Tuning a nanobody against an S24 family peptidase

The target is an S24 family peptidase from Faecalicoccus pleomorphus, possibly a single domain of it: MKRIRTPELNIKLGEKPTDYFMLPKALCDENKTYFAFTASGDGMALENIRSGDIVIFEETDKIENGDIGCFRFKDNQMACKKYFYDEENKLHILEFCDLKQKPIIVKEKEKFQVLGKLAFVFNRKN

The starting binder is a 114-residue nanobody: DVQLQESGGGLVQAGGSLRLSCAASGSFDDVVRAGWWRQAPGKEREFVARITAFGNIKLADSVKGRFTISIDSAENTLALQMNRLKPEDTAVYYCFARYYDDYWGQGTQVTVSS

The predicted pose of the binder on its target:
Amino acid sequence: MKRIRTPELNIKLGEKPTDYFMLPKALCDENKTYFAFTASGDGMALENIRSGDIVIFEETDKIENGDIGCFRFKDNQMACKKYFYDEENKLHILEFCDLKQKPIIVKEKEKFQVLGKLAFVFNRKN
Amino acid sequence: DVQLQESGGGLVQAGGSLRLSCAASGSFDDVVRAGWWRQAPGKEREFVARITAFGNIKLADSVKGRFTISIDSAENTLALQMNRLKPEDTAVYYCFARYYDDYWGQGTQVTVSS
């Protein structure tokens, strides 16, 4: 079993993790590291991610159009959303998957960082 | 605009220990990744160790079990504890920090004699 940290969005480097999720080693790539969140709300419901689900991300700075990722941007805001890059307008587009909310737009010149890419979703049962 | 400054390098006999430190003008609380790379004469710069904002640590295979990376939030420093040093650990060691952009220190020499 591999422990995966469930950090808060403002975790400082070097601090002890507050919670862990245990992931079977058979699901892990030993050359990768991961982090997890417990999903809150239904903003990603169209991707079958519901409140209470465990969402696990691979730590990486690589993201492709259509991927679900976690991002840090502007003044240390964080979001886990579907990603698109608009080449014509030089925009990072972070989309909710709920057909309701407007996307978050980050201009290329603004602060923007990929933190990770969706690896697994563990749906809450019962 | 972030300045990184390494310290703690020097000459040490094989089997010995050194502790490298890196001070930053920006807070290590704001980095996504911070770590150490090294470059031996005539070789490419190579990865040694890094720690992420999520507390995950990765070490190069060649240093696993011998090196430890940490951040002291109170002193705002990144450290590399190097134990059981070997002559092949001889290199210039560079501090690295990724905020939104990447920043490198100027390097500190570590020389391990047999």
């Amino acid at each position: 079993m591999k422990r995966i940290r469930t950090p808060e969005l403002n975790i400082k480097l070097g601090e002890k993790p507050t919670d862990y999720f245990m992931l079977p080693k058979a699901l892990c790539d030993e050359n990768k590291t991961y982090f997890a969140f417990t999903a809150s709300g239904d903003g990603m419901a169209l991707e079958n991610i519901r409140s209470g689900d465990i969402v696990i991300f691979e730590e990486t700075d690589k993201i492709e159009n259509g991927d679900i990722g976690c991002f840090r941007f502007k003044d240390n805001q964080m979001a886990c959303k579907k990603y698109f890059y608009d080449e014509e307008n030089k925009l990072h587009i972070l989309e909710f998957c709920d057909l309701k909310q407007k996307p978050i737009i980050v201009k290329e010149k603004e602060k923007f960082q990929v933190l990770g890419k969706l690896a697994f979703v563990f749906n809450r049962k019962n | 605009d972030v300045q990184l400054q390494e310290s703690g390098g020097g000459l040490v006999q094989a089997g010995g220990s050194l502790r490298l430190s890196c001070a930053a003008s920006g807070s290590f609380d704001d980095v996504v990744r911070a770590g150490w790379w090294r470059q031996a004469p005539g070789k490419e710069r190579e990865f040694v160790a890094r720690i992420t904002a999520f507390g995950n640590i990765k070490l190069a295979d060649s240093v696993k079990g011998r090196f430890t990376i940490s951040i002291d939030s109170a002193e705002n420093t990144l450290a590399l504890q190097m134990n059981r040093l070997k002559p092949e650990d001889t290199a210039v060691y560079y501090c690295f920090a990724r905020y939104y952009d990447d920043y490198w220190g100027q390097g500190t020499q570590v020389t391990v004699s047999s």

The site of interest combines target strands, including F35, E59, R72 and Q113 to L115, with loops around I11, N31 and D61, so it offers both hydrophobic and charged partners. Residues are numbered sequentially along each chain, without an antibody numbering scheme. All structures here are predicted, and every binding outcome is computed from them rather than measured. Each design mutates the running best, initially the starting nanobody, and is compared with it.

We begin with R50Y + A53P in CDR2. The starting nanobody cannot be placed reliably on the target, so neither old residue has known contacts. The variant's affinity is estimated to be lower than that of the running best, and it is dropped. Its placement is also uncertain, leaving no contacts to explain the result.

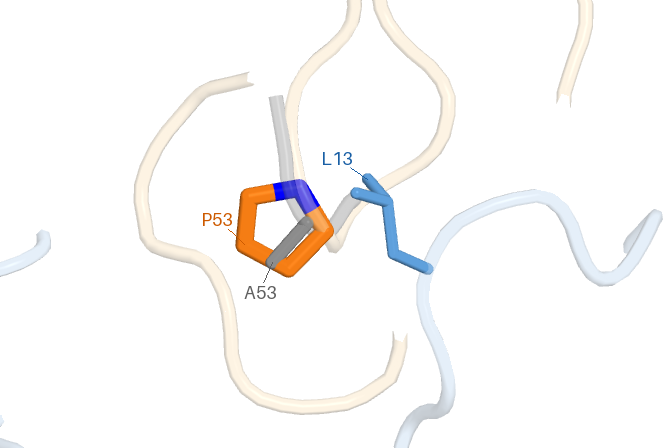
A53P near target L13, with the old side chain gray, the new one orange and target residues blue, as in all the close-ups. Each close-up shows one of several predicted models, with close polar atoms joined by dashes; the discussion ignores those that don't recur across predictions.

R33H replaces a CDR1 arginine, likewise without known partners. The prediction flags an affinity loss, so R33 stays. Histidine is shorter and mostly uncharged, but with neither design docked convincingly, the cause is unclear.

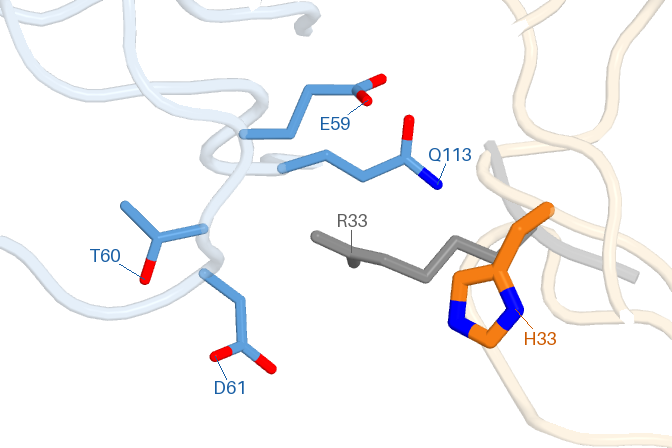
R33H beside target E59, T60, D61 and Q113.

F28L + K58L puts leucines in CDR1 and CDR2, again at positions with no established contacts. Following these mutations, the complex is predicted to be more stable, and this design becomes the running best. A credible pose appears, with L58 resting against target N31 and L28 grazing target L13. The fuller contact hints at L58, though this comparison cannot separate the two mutations.

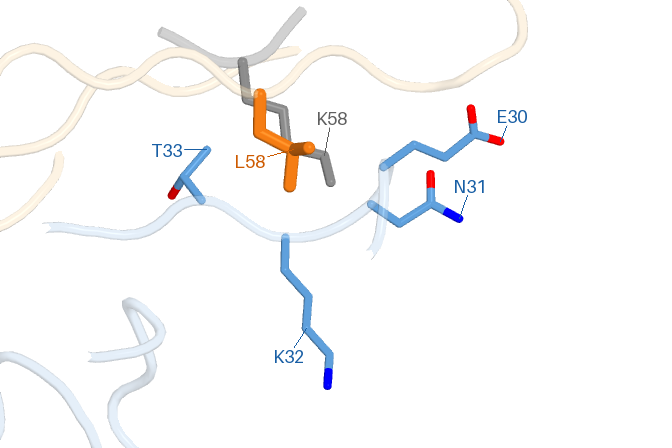
K58L beside target E30, N31, K32 and T33.

Y100L alters a CDR3 tyrosine that lies against target K111, F112 and Q113. All told, the variant is expected to bind more weakly, and Y100 is kept. The pose becomes uncertain. Leucine is still hydrophobic, but probably cannot replace the broad ring and hydroxyl of tyrosine.

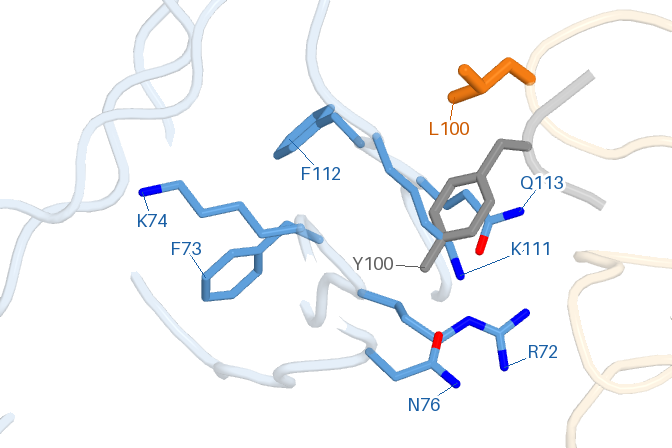
Y100L among target R72, N76, K111, F112 and Q113.

Next comes D29N + R50V + N56V. Binder D29 touches target K12, R50 hydrogen-bonds to target T33, and N56 contacts T33 while hydrogen-bonding to target E59 and the Y34 backbone. In silico, affinity declines sharply, and the design is discarded. No reliable pose remains. Valine side chains cannot form hydrogen bonds, a plausible cause, although the blame cannot be divided among the mutations.

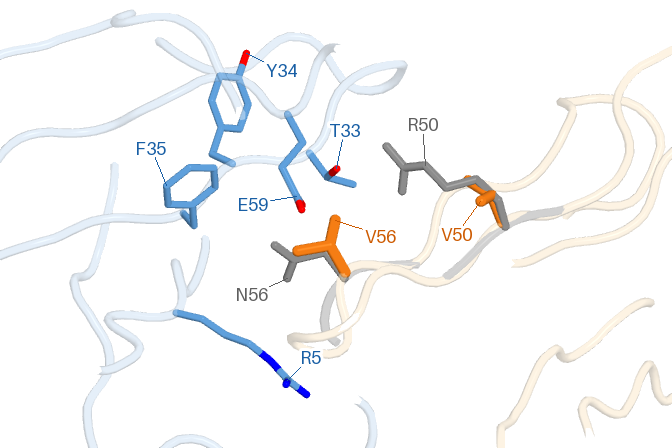
N56V and R50V, laid onto the earlier design's pose, near target T33, Y34 and E59.

L58N changes the leucine resting on target N31. The variant's affinity is estimated to fall below that of the running best, so L58 stays. The model no longer settles on a placement. Although the partner is polar, leucine's nonpolar surface apparently serves better here than a small amide.

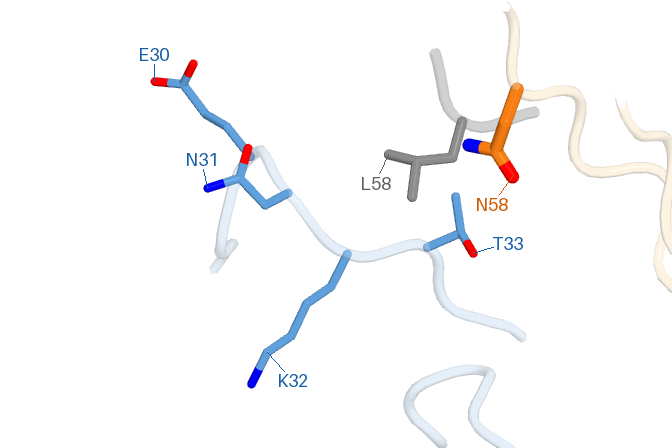
L58N beside target E30, N31, K32 and T33.

T52H + L58I changes that same leucine along with T52, which touches and hydrogen-bonds to target E59. The model flags a loss of affinity, and neither mutation is kept. The docking is again uncertain. Histidine may be too bulky beside E59, or isoleucine's earlier branch may fit poorly against N31.

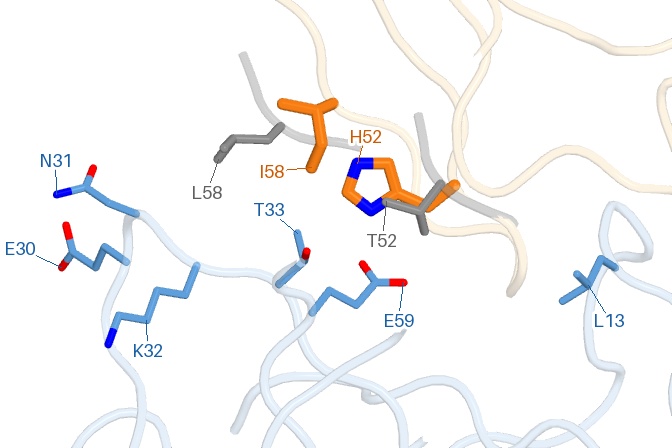
T52H and L58I near target N31, T33 and E59.

A53V enlarges a CDR2 alanine that only brushes target I11, K12 and L13. Following A53V, the modelled complex is more stable, giving a new running best. V53 settles against target L13, and binder N56 gains contact with target R5. The added methyl groups probably turn a glancing touch into useful hydrophobic contact.

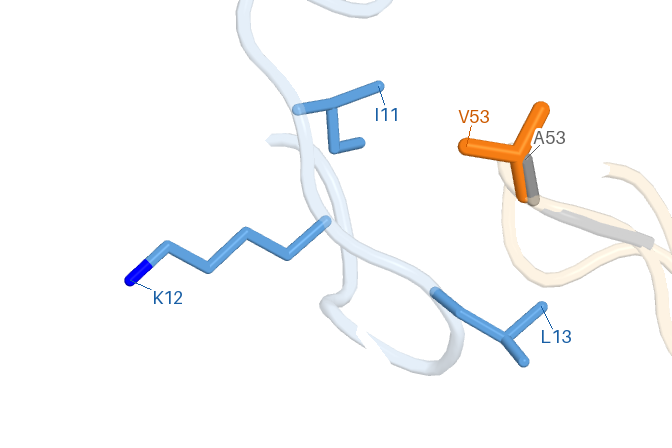
A53V beside target I11, K12 and L13.

L58K restores the original lysine in place of the leucine against target N31. Overall, the variant is predicted to bind more weakly, and it is set aside. K58 hardly reaches N31, and binder N56 loses its hydrogen bond and other contact with target R5, though V53 picks up target I11. This reversal isolates the value of L58, which plausibly sits more snugly than flexible, charged lysine.

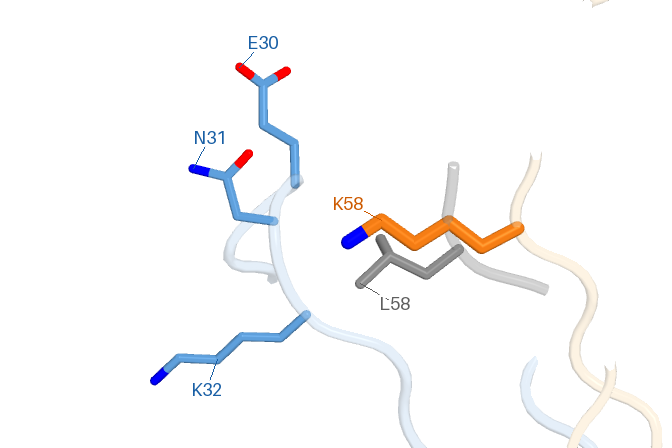
L58K beside target E30, N31 and K32.

V32I + R50K makes two conservative swaps. Binder V32 nestles against target Q113 and L115, while R50 hydrogen-bonds to target T33. Computed affinity declines relative to the running best, which stands. I32 keeps the same partners, but K50 finds no lasting one. Binder I71 gains target G14, while F54 loses target I11 and N56 loses target R5. Lysine may lack the reach of arginine, though the larger I32 could also shift the fit.

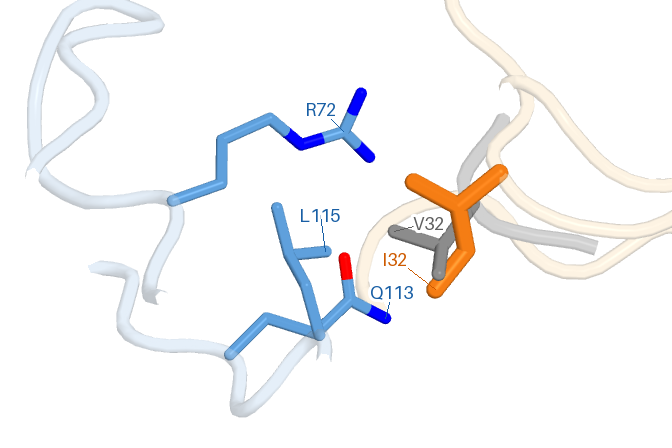
V32I beside target R72, Q113 and L115.

F54R replaces a CDR2 phenylalanine surrounded by target P7, I11, F35, M78 and L115. Affinity is estimated to be far lower than that of the running best, so F54 is retained. The variant cannot be docked with confidence. Those neighbors form a hydrophobic pocket, where burying a charge is likely to be costly.

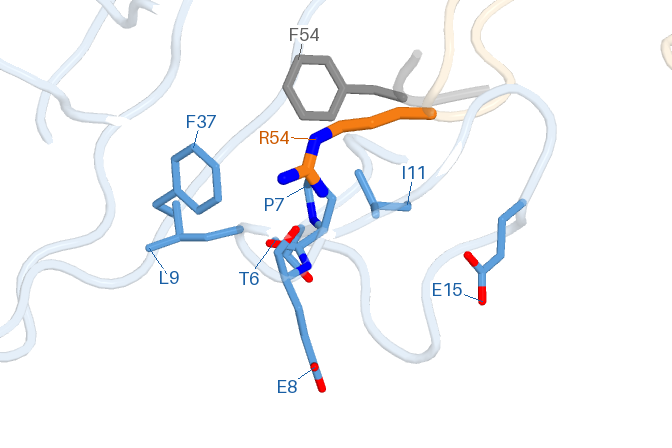
F54R, laid onto the earlier design's pose, near target P7, L9, I11 and F37.

F54T puts a small, uncharged residue in place of the same pocket-bound ring. The prediction flags a large affinity loss, and the mutation is dropped. The pose is again unreliable. Avoiding charge is apparently not enough, since threonine would leave much of the pocket empty.

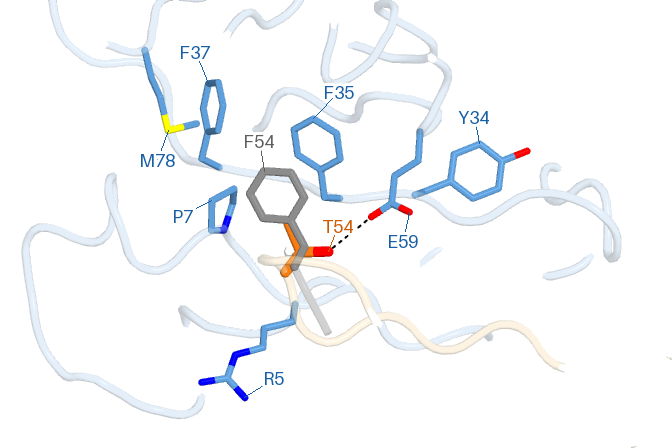
F54T among target P7, F35, F37 and M78.

V32L + T52V + Y100S touches all three CDRs. V32 contacts target Q113 and L115, T52 hydrogen-bonds to target E59, and Y100 lies against target K111 and F112. With these mutations, the complex is predicted to be much less stable, and none is carried forward. No dependable placement emerges. Losing the ring at 100 fits the Y100L result, but the missing hydroxyl at 52 or extra bulk at 32 may contribute.

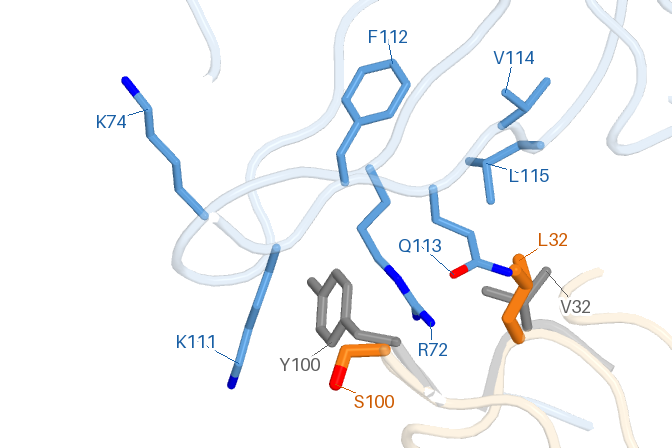
V32L and Y100S, laid onto the earlier design's pose, near target K111, F112, Q113 and L115.

F54D brings an acid to the position enclosed by target P7, I11, F35, M78 and L115. All told, the variant is expected to bind far more weakly, and F54 remains. The binder has no settled position. Aspartate is both small and charged, so it probably combines the drawbacks of threonine and arginine.

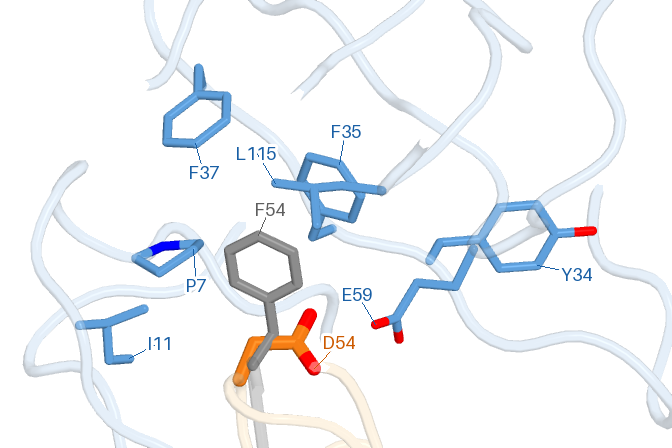
F54D, laid onto the earlier design's pose, among target P7, I11, F35 and L115.

Y99G removes a CDR3 side chain that only skims target R72 and Q113. In silico, affinity improves, and this becomes the running best. The G99 backbone hydrogen-bonds to target Q113. Binder D29 gains a salt bridge with target K12, S73 meets target G14, and V53 shifts from target L13 to I11, while V31 loses target L13 and F54 loses target M78. Shedding a little-used ring may let the flexible backbone move closer.

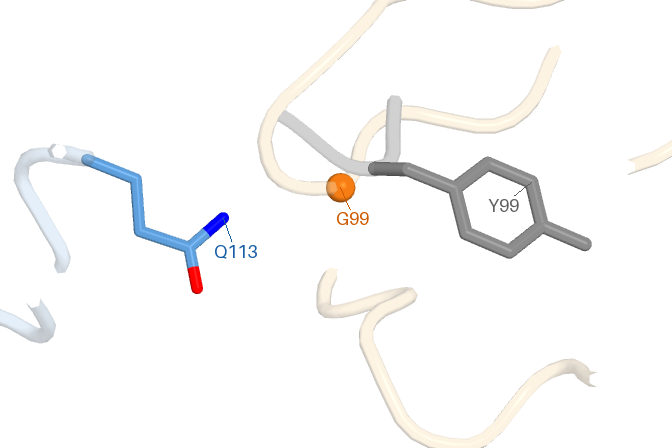
Y99G beside target Q113.

In D30N + T52S + V53A, the D30 backbone starts out hydrogen-bonded to target R72, and T52 to target E59. V53 touches target I11 and K12, with a backbone hydrogen bond to target R5. The variant's affinity is estimated to exceed that of the running best, and all three mutations are adopted. N30 keeps its backbone bond and adds a hydrogen bond to target N76. S52 still bonds to E59, and A53 still touches I11 and K12 but loses the R5 bond.

Binder R33 and R50 now form salt bridges with target E59, and R33 also bonds to the target V114 backbone, while N56 lies less closely against E59. Smaller residues at 52 and 53 may make room for this network, but no mutation can be credited alone. Valine's earlier advantage seems to depend on its surroundings.

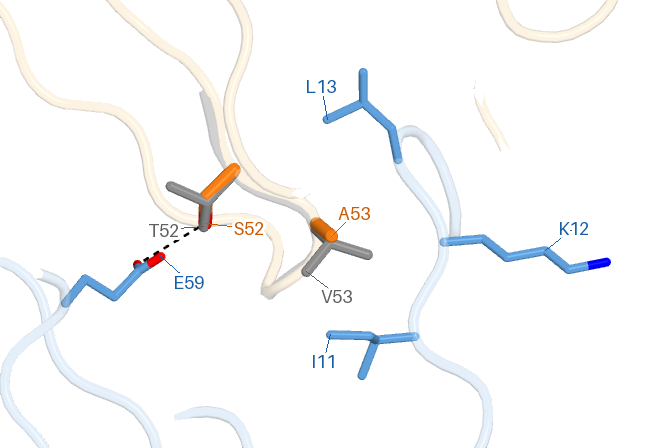
V53A and T52S near target I11, K12, L13 and E59.

N30H + G55R changes the asparagine bonded to target R72 and N76, and a glycine lightly touching target R5. The model flags a large affinity loss, so the running best is unchanged. H30 merely grazes target R72 and Q113. R55 contacts target G14 and bonds to its backbone, but presses a positive charge against target R5. Binder R33 also loses its links to target E59 and V114. Repulsion and lost hydrogen bonds probably outweigh the new contacts.

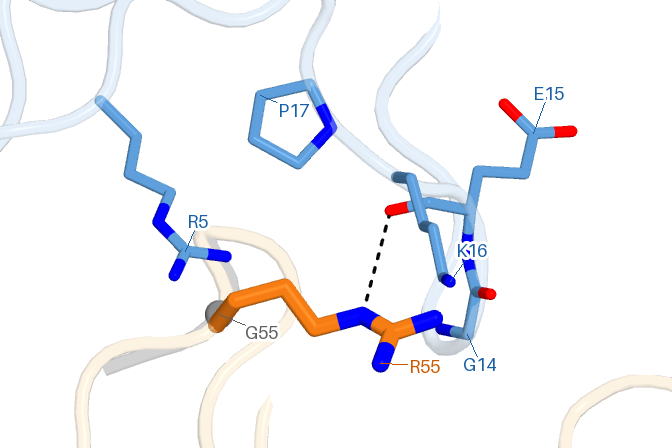
G55R near target R5, G14, E15 and K16.

R33I + F54Y + G55L alters that glycine beside target R5, the F54 ring in its hydrophobic pocket, and R33, which forms salt bridges with target E59 and D61 and bonds to the backbone of target T60, V114 and L115. Afterward, the modelled complex is far less stable, and the design is discarded. Its pose is uncertain. Isoleucine can make none of arginine's side-chain bonds, though a buried hydroxyl at 54 or bulk at 55 could also hurt.

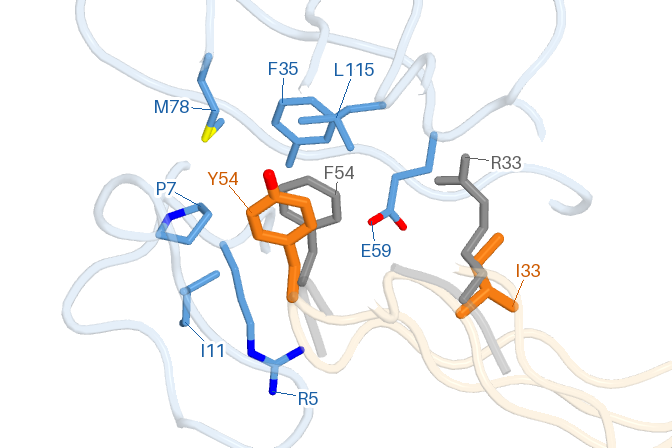
F54Y and R33I near target P7, I11, F35, E59 and L115.

V32Y enlarges the valine against target Q113 and L115. Overall, the variant is predicted to bind much more weakly, and V32 stays. Y32 keeps both contacts and hydrogen-bonds to the target V114 backbone, while binder A53 gains a backbone bond to target R5. However, neighboring R33 loses its salt bridge with target E59 and its bonds to the T60 and V114 backbone. The ring probably displaces a more valuable interaction than it adds.

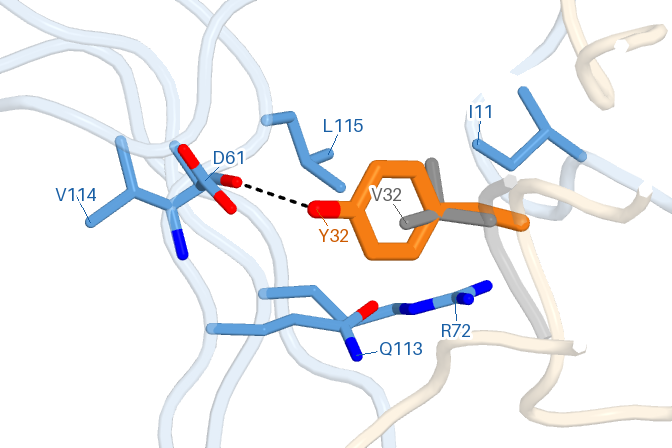
V32Y among target D61, R72, Q113, V114 and L115.

The best design overall carries F28L + D30N + T52S + K58L + Y99G, with position 53 back to alanine. It has a confidently modelled interface and is predicted to bind far better than the start: DVQLQESGGGLVQAGGSLRLSCAASGSLDNVVRAGWWRQAPGKEREFVARISAFGNILLADSVKGRFTISIDSAENTLALQMNRLKPEDTAVYYCFARGYDDYWGQGTQVTVSS

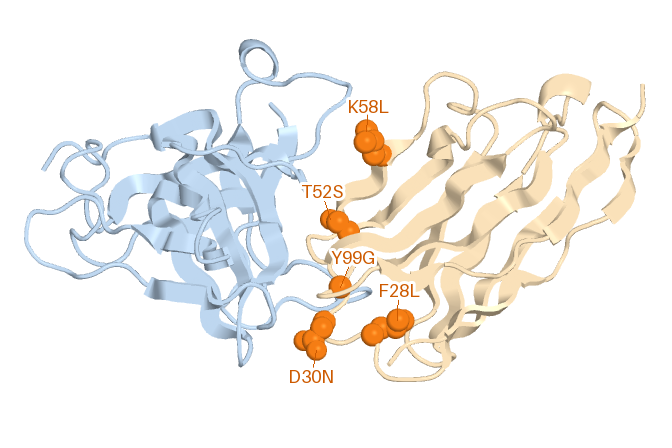
The whole final complex, with the target pale blue, the binder pale orange and side chains that differ from the start as orange spheres.

For this target, the predictions favor a large hydrophobic ring at binder position 54, filling the pocket of target P7, I11, F35 and L115. They also favor tyrosine at 100, spread across target R72, F73 and K111 to Q113 and bonded to N76, and leucine at 58 against target N31. The acidic patch is served by arginines, with binder R33 reaching target E59, D61 and nearby backbone, R50 reaching E59 and T33, and R98 reaching D61. Compact polar residues complete the network, S52 and N56 at target E59 and N30 at target N76, although their individual contributions are not isolated.

Around these anchors the predictions favor small residues: valine at 32, alanine or valine at 53 depending on context, and glycine at 99 and probably 55. They disfavor small or charged residues at 54, loss of the ring at 100, and bulk that disturbs binder R33, and they suggest caution with positive charge beside target R5.